The target is pyridoxamine 5'-phosphate oxidase N-terminal domain-containing protein.

Target sequence: MNEVVKFLQENPVQYLATVGCDGKAKCHPFMFAGELGGKLWFCTNNQKDVYKDMQSNPNIEVSVSSPAYAWIRLSGEAVFENNMDAKKMCIQNPIVKGQYGDATNPIFEVFYLKNAHAVIADFSGNPPKEYNL

Starting antibody Fv, with heavy (HC) and light (LC) chains each numbered sequentially: VH: EVQLVQSGAEVKKPGESLKISCKGSGYTFTDFLIGWVRQMPGKGLEWMGIIVPGNSHTRYSPSFQGQVTISADKSITTAYLQWSSLKASDTAMYYCARLLAGVVTLRYDLWGQGTLVTVSS VL: DIVMTQTPLSSPVTLGQPASISCRSSQSLRYNNVLTFLSWLQQRPGQPPRLLIYEASRRASGVPDRFSGSGAGTDFTLKISRVEAEDVGVYYCMQLLDEPYTFGGGTKVEIK

Backbone model:
């Protein structure tokens, strides 16, 4: 958990894969919001295609590389929840606050990953690290 | 062409109302926010507030809360700044600016030409 | 409110020579020790502000590479490697870490 959170926080330009409503692969720029209550949280706008994709099929994967050429693959099922504490955590990010203002904005949505699995790998020759979250 | 075009200069008397406009064109208006910035004659820049045009959610600098109203009409891709009762101290140049709130970035990437408001007693 | 302090107030520069502008914030402009919410704006005489630099060091589209930004935390610098006549104007730093967003007092660059 701590190593996964650290990797995502240190590498904020991430890409989130969805199964599109048309059944095709989609890839969306995304940013991890934070850990709360043992869950990995993200946020989005309910008017975006990525939101619609996750309503149709909640299976996603997030990937990002570090400058040192390590990478993470984080998979799970998106669970949208009207969780005010999670929304308040997300709004602490100046970009999120700039976009939505406050946690009560009706287009502002948060979700966590259920059954999350993470793999962190690099070119060290060591085996990848795996986490069930 | 991607641009913000503001309404023309205004000369007003204290106590009069005023509504100035900022029209966005050449981009998807509801994908960005619109902020307003004041520049008093010979002075620097002051952030007044911001609007989410898609649902008209607004926020104000404490210095301007209750002094102005920010609004938008997304059907004509236009934001507004409005006073119910102008004061001589409202004499200034007013800029609208587009806020880009991306995945990892926040910046005012596009500015209107400005609207000069002169309020003389 | 986050206070932004710029120096110098005025920077007269010989054409073709470098200029350097400092900006200091009353608190760190970093989020998560990774993202920096500092922009530089240029205002040419009689014109609106124009974005030059965002995230302290990234040039906006169409900005010449003679403009560069550096710094982190609370201390930031805008440099013009070789001042051209079109660079005359007032330069502002702006923080976007916390609302209300605030600007430095401005630095006037002029040809002497």
């Amino acid at each position: 958990m701590n190593e996964v959170v650290k990797f995502l926080q240190e590498n904020p330009v991430q890409y989130l894969a969805t199964v599109g409503c048309d059944g095709k692969a989609k890839c969306h720029p995304f940013m991890f919001a934070g850990e709360l209550g043992g869950k990995l949280w993200f946020c989005t706008n309910n008017q975006k295609d990525v939101y619609k994709d996750m309503q149709s099929n909640p299976n996603i994967e997030v990937s990002v590389s570090s400058p040192a050429y390590a990478w993470i693959r984080l998979s799970g099922e998106a669970v949208f929840e009207n969780n005010m504490d999670a929304k308040k955590m997300c709004i602490q990010n100046p970009i999120v606050k700039g976009q939505y203002g406050d946690a009560t904005n009706p287009i502002f949505e948060v979700f966590y990953l259920k059954n999350a699995h993470a793999v962190i790998a690099d070119f060290s020759g060591n085996p990848p690290k795996e986490y069930n979250l | 062409e991607v641009q913000l075009v503001q309404s023309g200069a205004e000369v007003k008397k204290p106590g009069e109302s005023l509504k100035i406009s900022c029209k966005g064109s050449g981009y998807t208006f509801t994908d960005f926010l619109i902020g307003w910035v004041r520049q008093m004659p010979g002075k620097g820049l002051e952030w007044m507030g911001i609007i989410v045009p898609g649902n008209s959610h607004t926020r104000y600098s404490p210095s301007f809360q209750g002094q102005v109203t920010i609004s938008a009409d997304k059907s004509i891709t236009t934001a507004y700044l409005q006073w119910s009762s102008l004061k001589a101290s409202d004499t200034a140049m007013y800029y609208c600016a587009r806020l880009l709130a991306g995945v990892v970035t926040l910046r005012y990437d596009l500015w209107g030409q400005g609207t000069l408001v002169t309020v003389s007693s | 409110d986050i206070v932004m302090t710029q120096t110098p107030l005025s920077s007269p520069v010989t054409l073709g020579q470098p200029a350097s502008i400092s900006c200091r914030s009353s608190q760190s402009l970093r989020y998560n020790n990774v993202l920096t919410f500092l922009s530089w704006l240029q205002q040419r005489p009689g014109q609106p502000p124009r974005l030059l630099i965002y995230e302290a060091s990234r040039r906006a589209s169409g900005v010449p590479d003679r403009f560069s930004g550096s710094g982190a935390g609370t201390d930031f610098t805008l440099k013009i490697s070789r001042v051209e006549a079109e660079d005359v104007g007032v330069y502002y730093c702006m923080q976007l870490l916390d609302e209300p967003y605030t600007f430095g007092g401005g630095t006037k660059v002029e040809i002497k």

All structures and binding outcomes here are computed predictions rather than measurements.

## Mutant 1

Q: Does HC p.Arg59Ser hurt binding?

A: No, predicted binding is essentially unchanged, so the start remains the working design. In CDR-H2, arginine hydrogen-bonds to the backbone of target Lys97 and Gly98 and rests against Gly101. Serine loses these contacts, but new ones may compensate, including a backbone hydrogen bond from HC Ala101 to target Gln99.

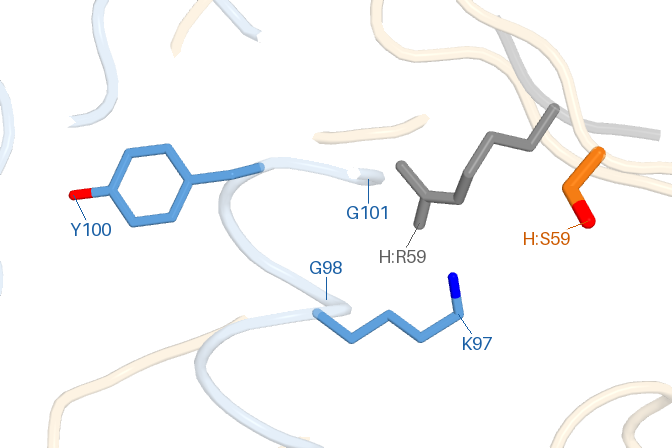
HC p.Arg59Ser, old side chain gray and new orange, with target Lys97, Gly98 and Gly101 in blue. Dashes in these pictures mark polar contacts in a single prediction; the description keeps to bonds found in a majority of the models.

## Mutant 2

Q: Is HC p.His57Asp affinity-enhancing, affinity-reducing or affinity-neutral?

A: Affinity-enhancing in the prediction, and it is carried forward. This CDR-H2 histidine only grazes the target, whereas aspartate hydrogen-bonds to target Asn105, plausibly because a carboxylate is a good acceptor for that amide. HC Asn55 gives up its own bond there, and HC Arg59 releases target Lys97.

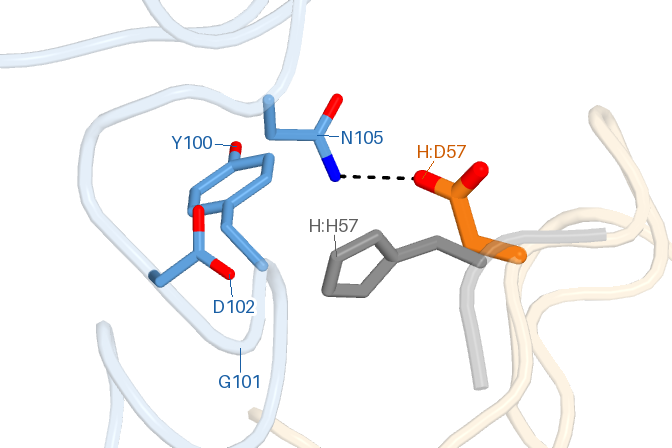
HC p.His57Asp with target Asp102 and Asn105.

## Mutant 3

Q: Will LC p.Tyr101Ser let the binder engage the target more strongly?

A: No, less strongly as modelled, so tyrosine stays. Serine loses a faint CDR-L3 contact with target Gly98, and HC Val104 slips off target Met31. The ring may therefore help support neighbouring loops.

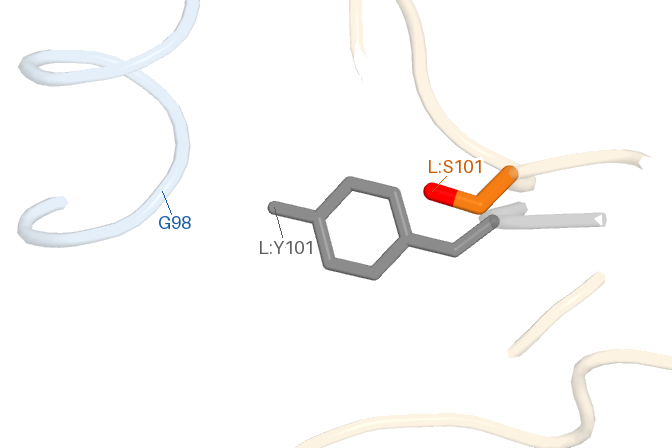
LC p.Tyr101Ser with target Gly98.

## Mutant 4

Q: If HC p.Thr105Ala/LC p.Leu97Asp were the only difference from the working design, would binding remain the same?

A: No, it is predicted to fall sharply, and neither is kept. Beforehand, HC Thr105 skims target Ile95 and LC Leu97 lies against target Pro94. The mutant cannot be placed reliably, so its contacts are unknown. A charge beside nonpolar proline could be costly, but either substitution may contribute.

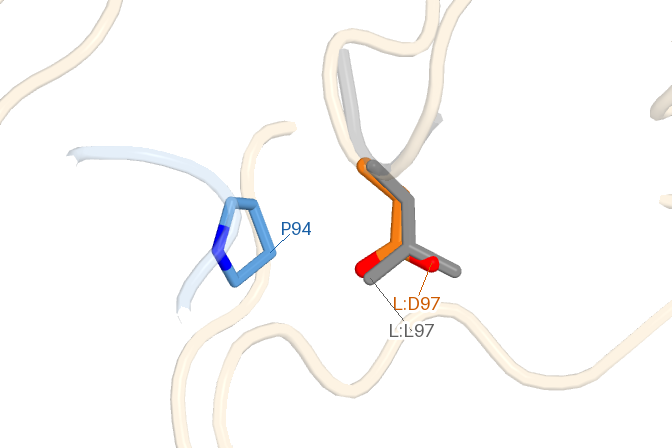
LC p.Leu97Asp overlaid on the earlier design's pose, with target Pro94.

## Mutant 5

Q: Could LC p.Leu97Tyr give the binder a tighter hold?

A: Yes, the predicted hold is tighter, and tyrosine joins the working design. Both CDR-L3 side chains meet target Pro94, so the contacts alone do not explain the gain. An aromatic face may fit the proline ring better.

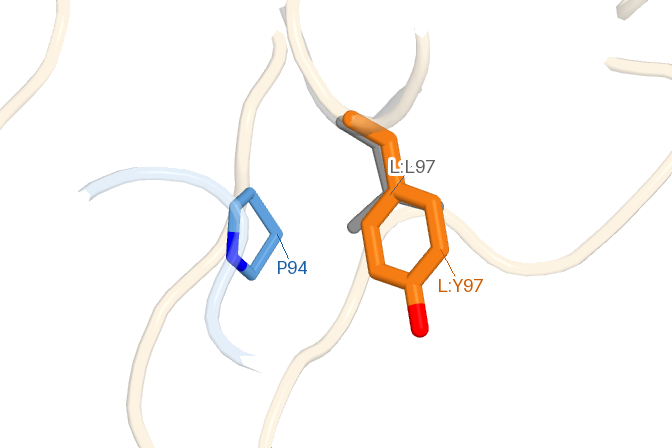
LC p.Leu97Tyr with target Pro94.

## Mutant 6

Q: Suppose HC p.Arg59Ser/p.Thr105Ile is introduced. What happens to binding?

A: Computed binding drops steeply, and the pair is discarded. Serine loses arginine's contacts with target Gly98 and Gly101. Isoleucine, like threonine, only brushes target Ile95, while nearby HC Val103 leaves target Phe30. Since mutant 1 tolerates serine, either isoleucine is disruptive or arginine matters more in this background.

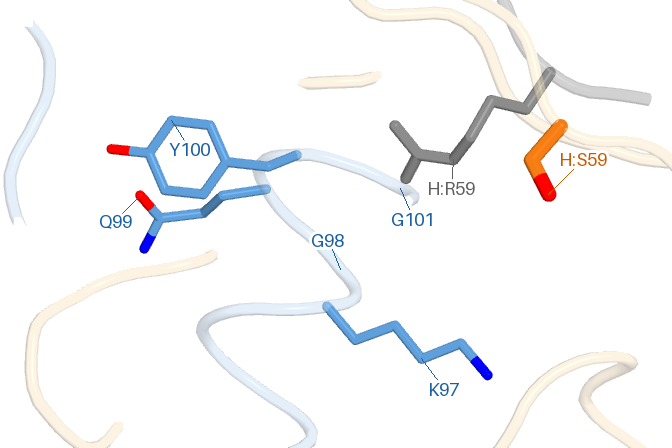
HC p.Arg59Ser with target Lys97 through Gly101.

## Mutant 7

Q: Does HC p.Asn55Val/p.Arg59Gln hurt binding?

A: Yes, predicted binding suffers greatly, and neither is retained. Valine settles against target Pro106, and glutamine bonds to target Asp102 instead of Gly98. HC Asp57 loses target Asn105 and approaches Asp102, where like charges probably repel. The salt bridge between LC Asp98 and target Lys97 also breaks.

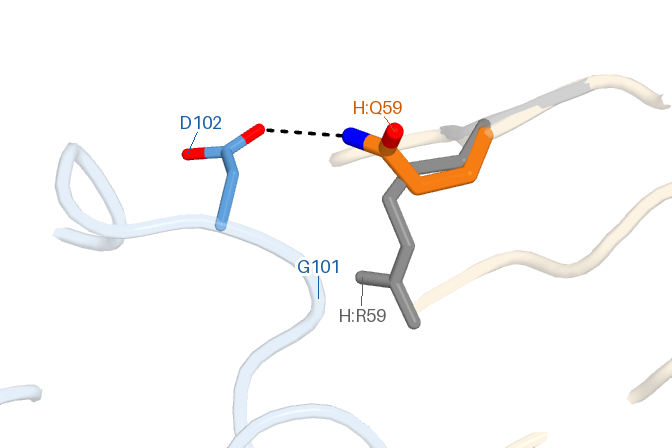
HC p.Arg59Gln with target Gly101 and Asp102, the old binder overlaid on the new pose.

## Mutant 8

Q: Does HC p.Gly102Glu count as affinity-enhancing, affinity-reducing or affinity-neutral?

A: Affinity-neutral as modelled, so glycine stays. Either CDR-H3 residue hardly reaches target Ile95, and the added carboxylate apparently finds no partner.

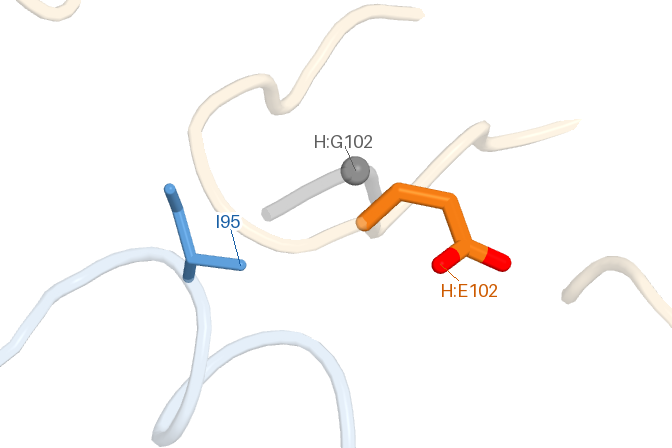
HC p.Gly102Glu with target Ile95.

## Mutant 9

Q: Will HC p.Leu33Glu/p.Val52Ala make the binder engage more strongly?

A: No, weaker engagement is predicted, and both are dropped. In CDR-H1, glutamate keeps leucine's marginal contact with target Gly98 and Gln99. In CDR-H2, alanine loses valine's light touch on Gln99. These small changes explain little, though an unpaired charge or poorer loop packing might matter.

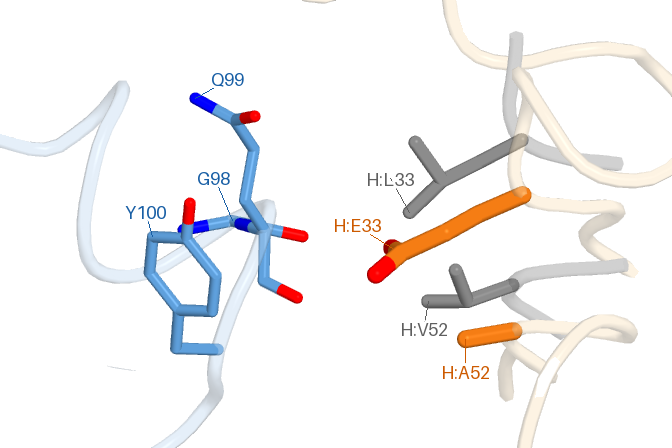
HC p.Leu33Glu/p.Val52Ala with target Gly98, Gln99 and Tyr100.

## Mutant 10

Q: If only HC p.Val52Arg/p.Val103Ser were added, would binding remain the same?

A: No, it is predicted to increase, and both enter the working design. Arginine reaches further than valine, bonding to the backbone of target Gln99 and leaning on Ile107. In CDR-H3, serine trades packing against target Pro29, Phe30 and Met31 for a hydrogen bond to the Pro29 backbone. LC Leu35 also gains target Met31, while HC Val104 leaves target Pro12. Supplying donors to backbone carbonyls may help, but neither substitution can be credited alone.

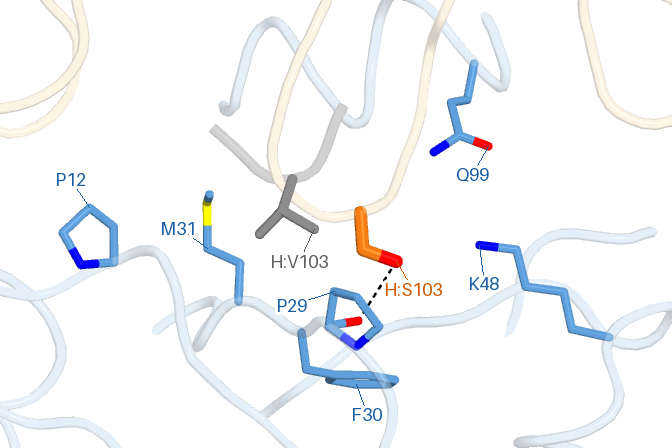
HC p.Val103Ser with target Pro29, Phe30 and Met31.

## Mutant 11

Q: Could HC p.Arg59Lys tighten the hold?

A: No, the modelled hold loosens, so arginine stays. Lysine preserves the charge and the contact with target Gly101 but misses the Gly98 backbone bond. HC Ala101 also loses its bond to target Gln99. In this background, arginine's reach and bonding geometry seem to matter beyond its charge.

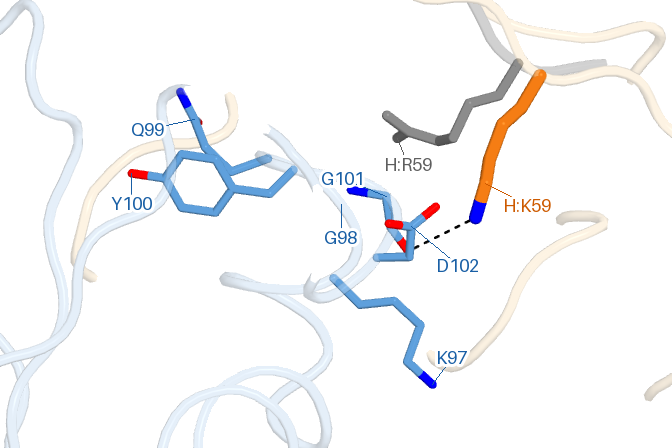
HC p.Arg59Lys with target Lys97 through Asp102.

## Mutant 12

Q: What happens to binding on introducing HC p.Thr105Val/LC p.Tyr31Phe?

A: Predicted binding stays put, and the pair is not adopted. Valine, similar in shape to threonine, still just skims target Ile95. In CDR-L1, phenylalanine keeps tyrosine's packing against target Gln92, Asn93 and Pro94, suggesting the hydroxyl is dispensable. The bond from HC Ala101 to target Gln99 disappears here too, so its loss need not be harmful.

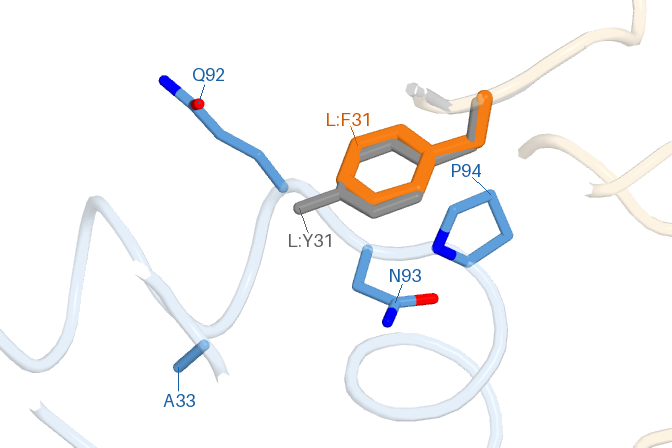
LC p.Tyr31Phe with target Gln92, Asn93 and Pro94.

## Mutant 13

Q: Does HC p.Arg52Val/p.Ser103Thr hurt binding?

A: Yes, computed binding weakens, and neither is kept. Valine forfeits arginine's bond to target Gln99 and its contact with Ile107. Threonine rests against target Pro29 and Phe30 without serine's hydrogen bond, despite having a hydroxyl. Both positions change together again, so their contributions remain unresolved.

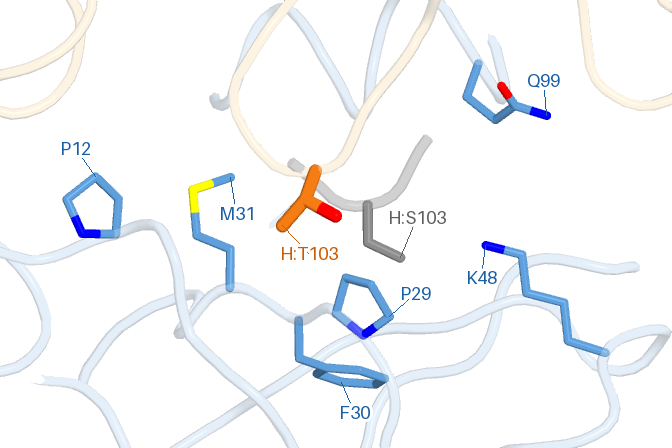
HC p.Ser103Thr with target Pro29 and Phe30.

## Mutant 14

Q: Is LC p.Tyr31Leu/p.Tyr101Leu affinity-enhancing, affinity-reducing or affinity-neutral?

A: Strongly affinity-reducing in the prediction, so both tyrosines stay. LC Leu31 holds target Pro94 but loses Gln92 and Asn93, and LC Leu101 makes no lasting contact. CDR-H3 also loses hydrogen bonds to target Gln99 and Pro29. Mutants 3 and 12 suggest that both rings could matter.

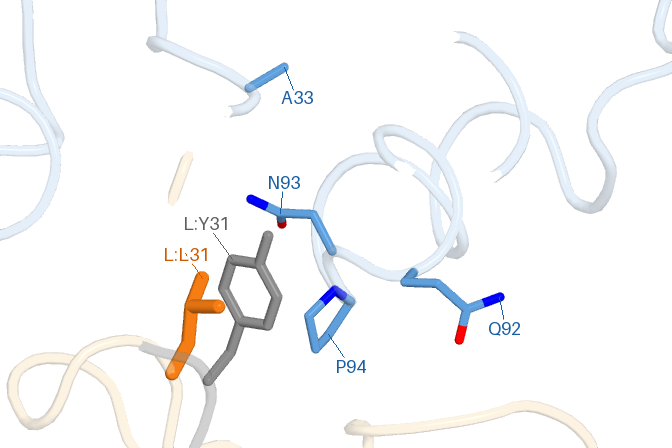
LC p.Tyr31Leu with target Gln92, Asn93 and Pro94.

## Mutant 15

Q: Will HC p.Val104Gly/LC p.Asp98Gln let the binder engage more strongly?

A: No, about as strongly by prediction, and the working design stands. Glycine gives up valine's packing against target Val13 and Met31, and glutamine loses the salt bridge to target Lys97. HC Ser103 switches its backbone partner from target Pro29 to Phe30. The contacts do not readily explain this tolerance.

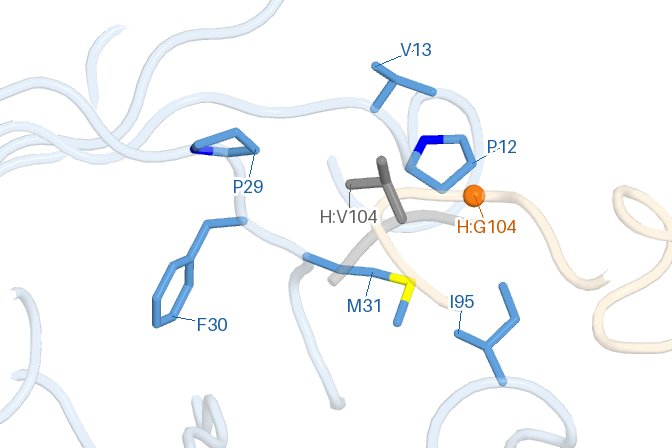
HC p.Val104Gly with target Pro12, Val13, Met31 and Ile95.

## What the predictions favor

The best design overall is mutant 10, carrying HC p.Val52Arg/p.His57Asp/p.Val103Ser and LC p.Leu97Tyr. It is predicted to bind far better than the start, with a confidently modelled interface.

Final sequence: VH: EVQLVQSGAEVKKPGESLKISCKGSGYTFTDFLIGWVRQMPGKGLEWMGIIRPGNSDTRYSPSFQGQVTISADKSITTAYLQWSSLKASDTAMYYCARLLAGSVTLRYDLWGQGTLVTVSS VL: DIVMTQTPLSSPVTLGQPASISCRSSQSLRYNNVLTFLSWLQQRPGQPPRLLIYEASRRASGVPDRFSGSGAGTDFTLKISRVEAEDVGVYYCMQLYDEPYTFGGGTKVEIK

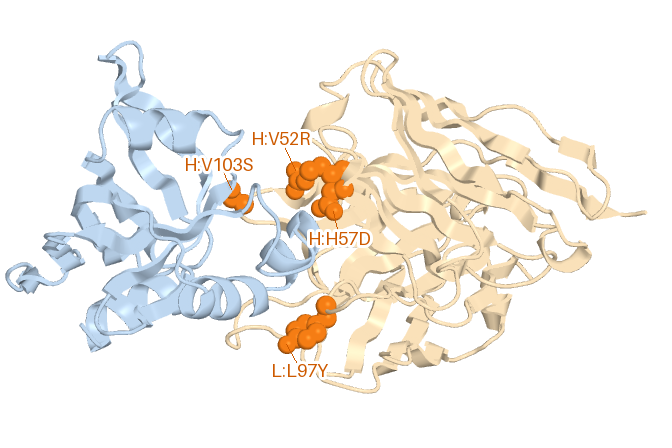
The final complex, target pale blue and binder pale orange, with side chains that differ from the start as orange spheres.

The predictions favor hydrogen-bond donors facing the target's backbone: HC Arg52 at Gln99, HC Arg59 at Gly98 and the small HC Ser103 at Pro29, although HC Arg52 and Ser103 are supported only as a pair. They also favor an acceptor, HC Asp57, opposite target Asn105.

Around target Pro94 and Ile95, they favor aromatic rings at LC 31 and 97, alongside the nonpolar LC Phe37 and HC Leu106. LC Tyr101 is worth keeping despite its scant contact, while HC 102, HC 104 and LC 98 appear more forgiving.

They argue against replacing HC Arg59 in the final design, even with lysine, and against shrinking the LC tyrosines. More tentatively, they disfavor acidic side chains at HC 33, beside target Pro94 or close to target Asp102.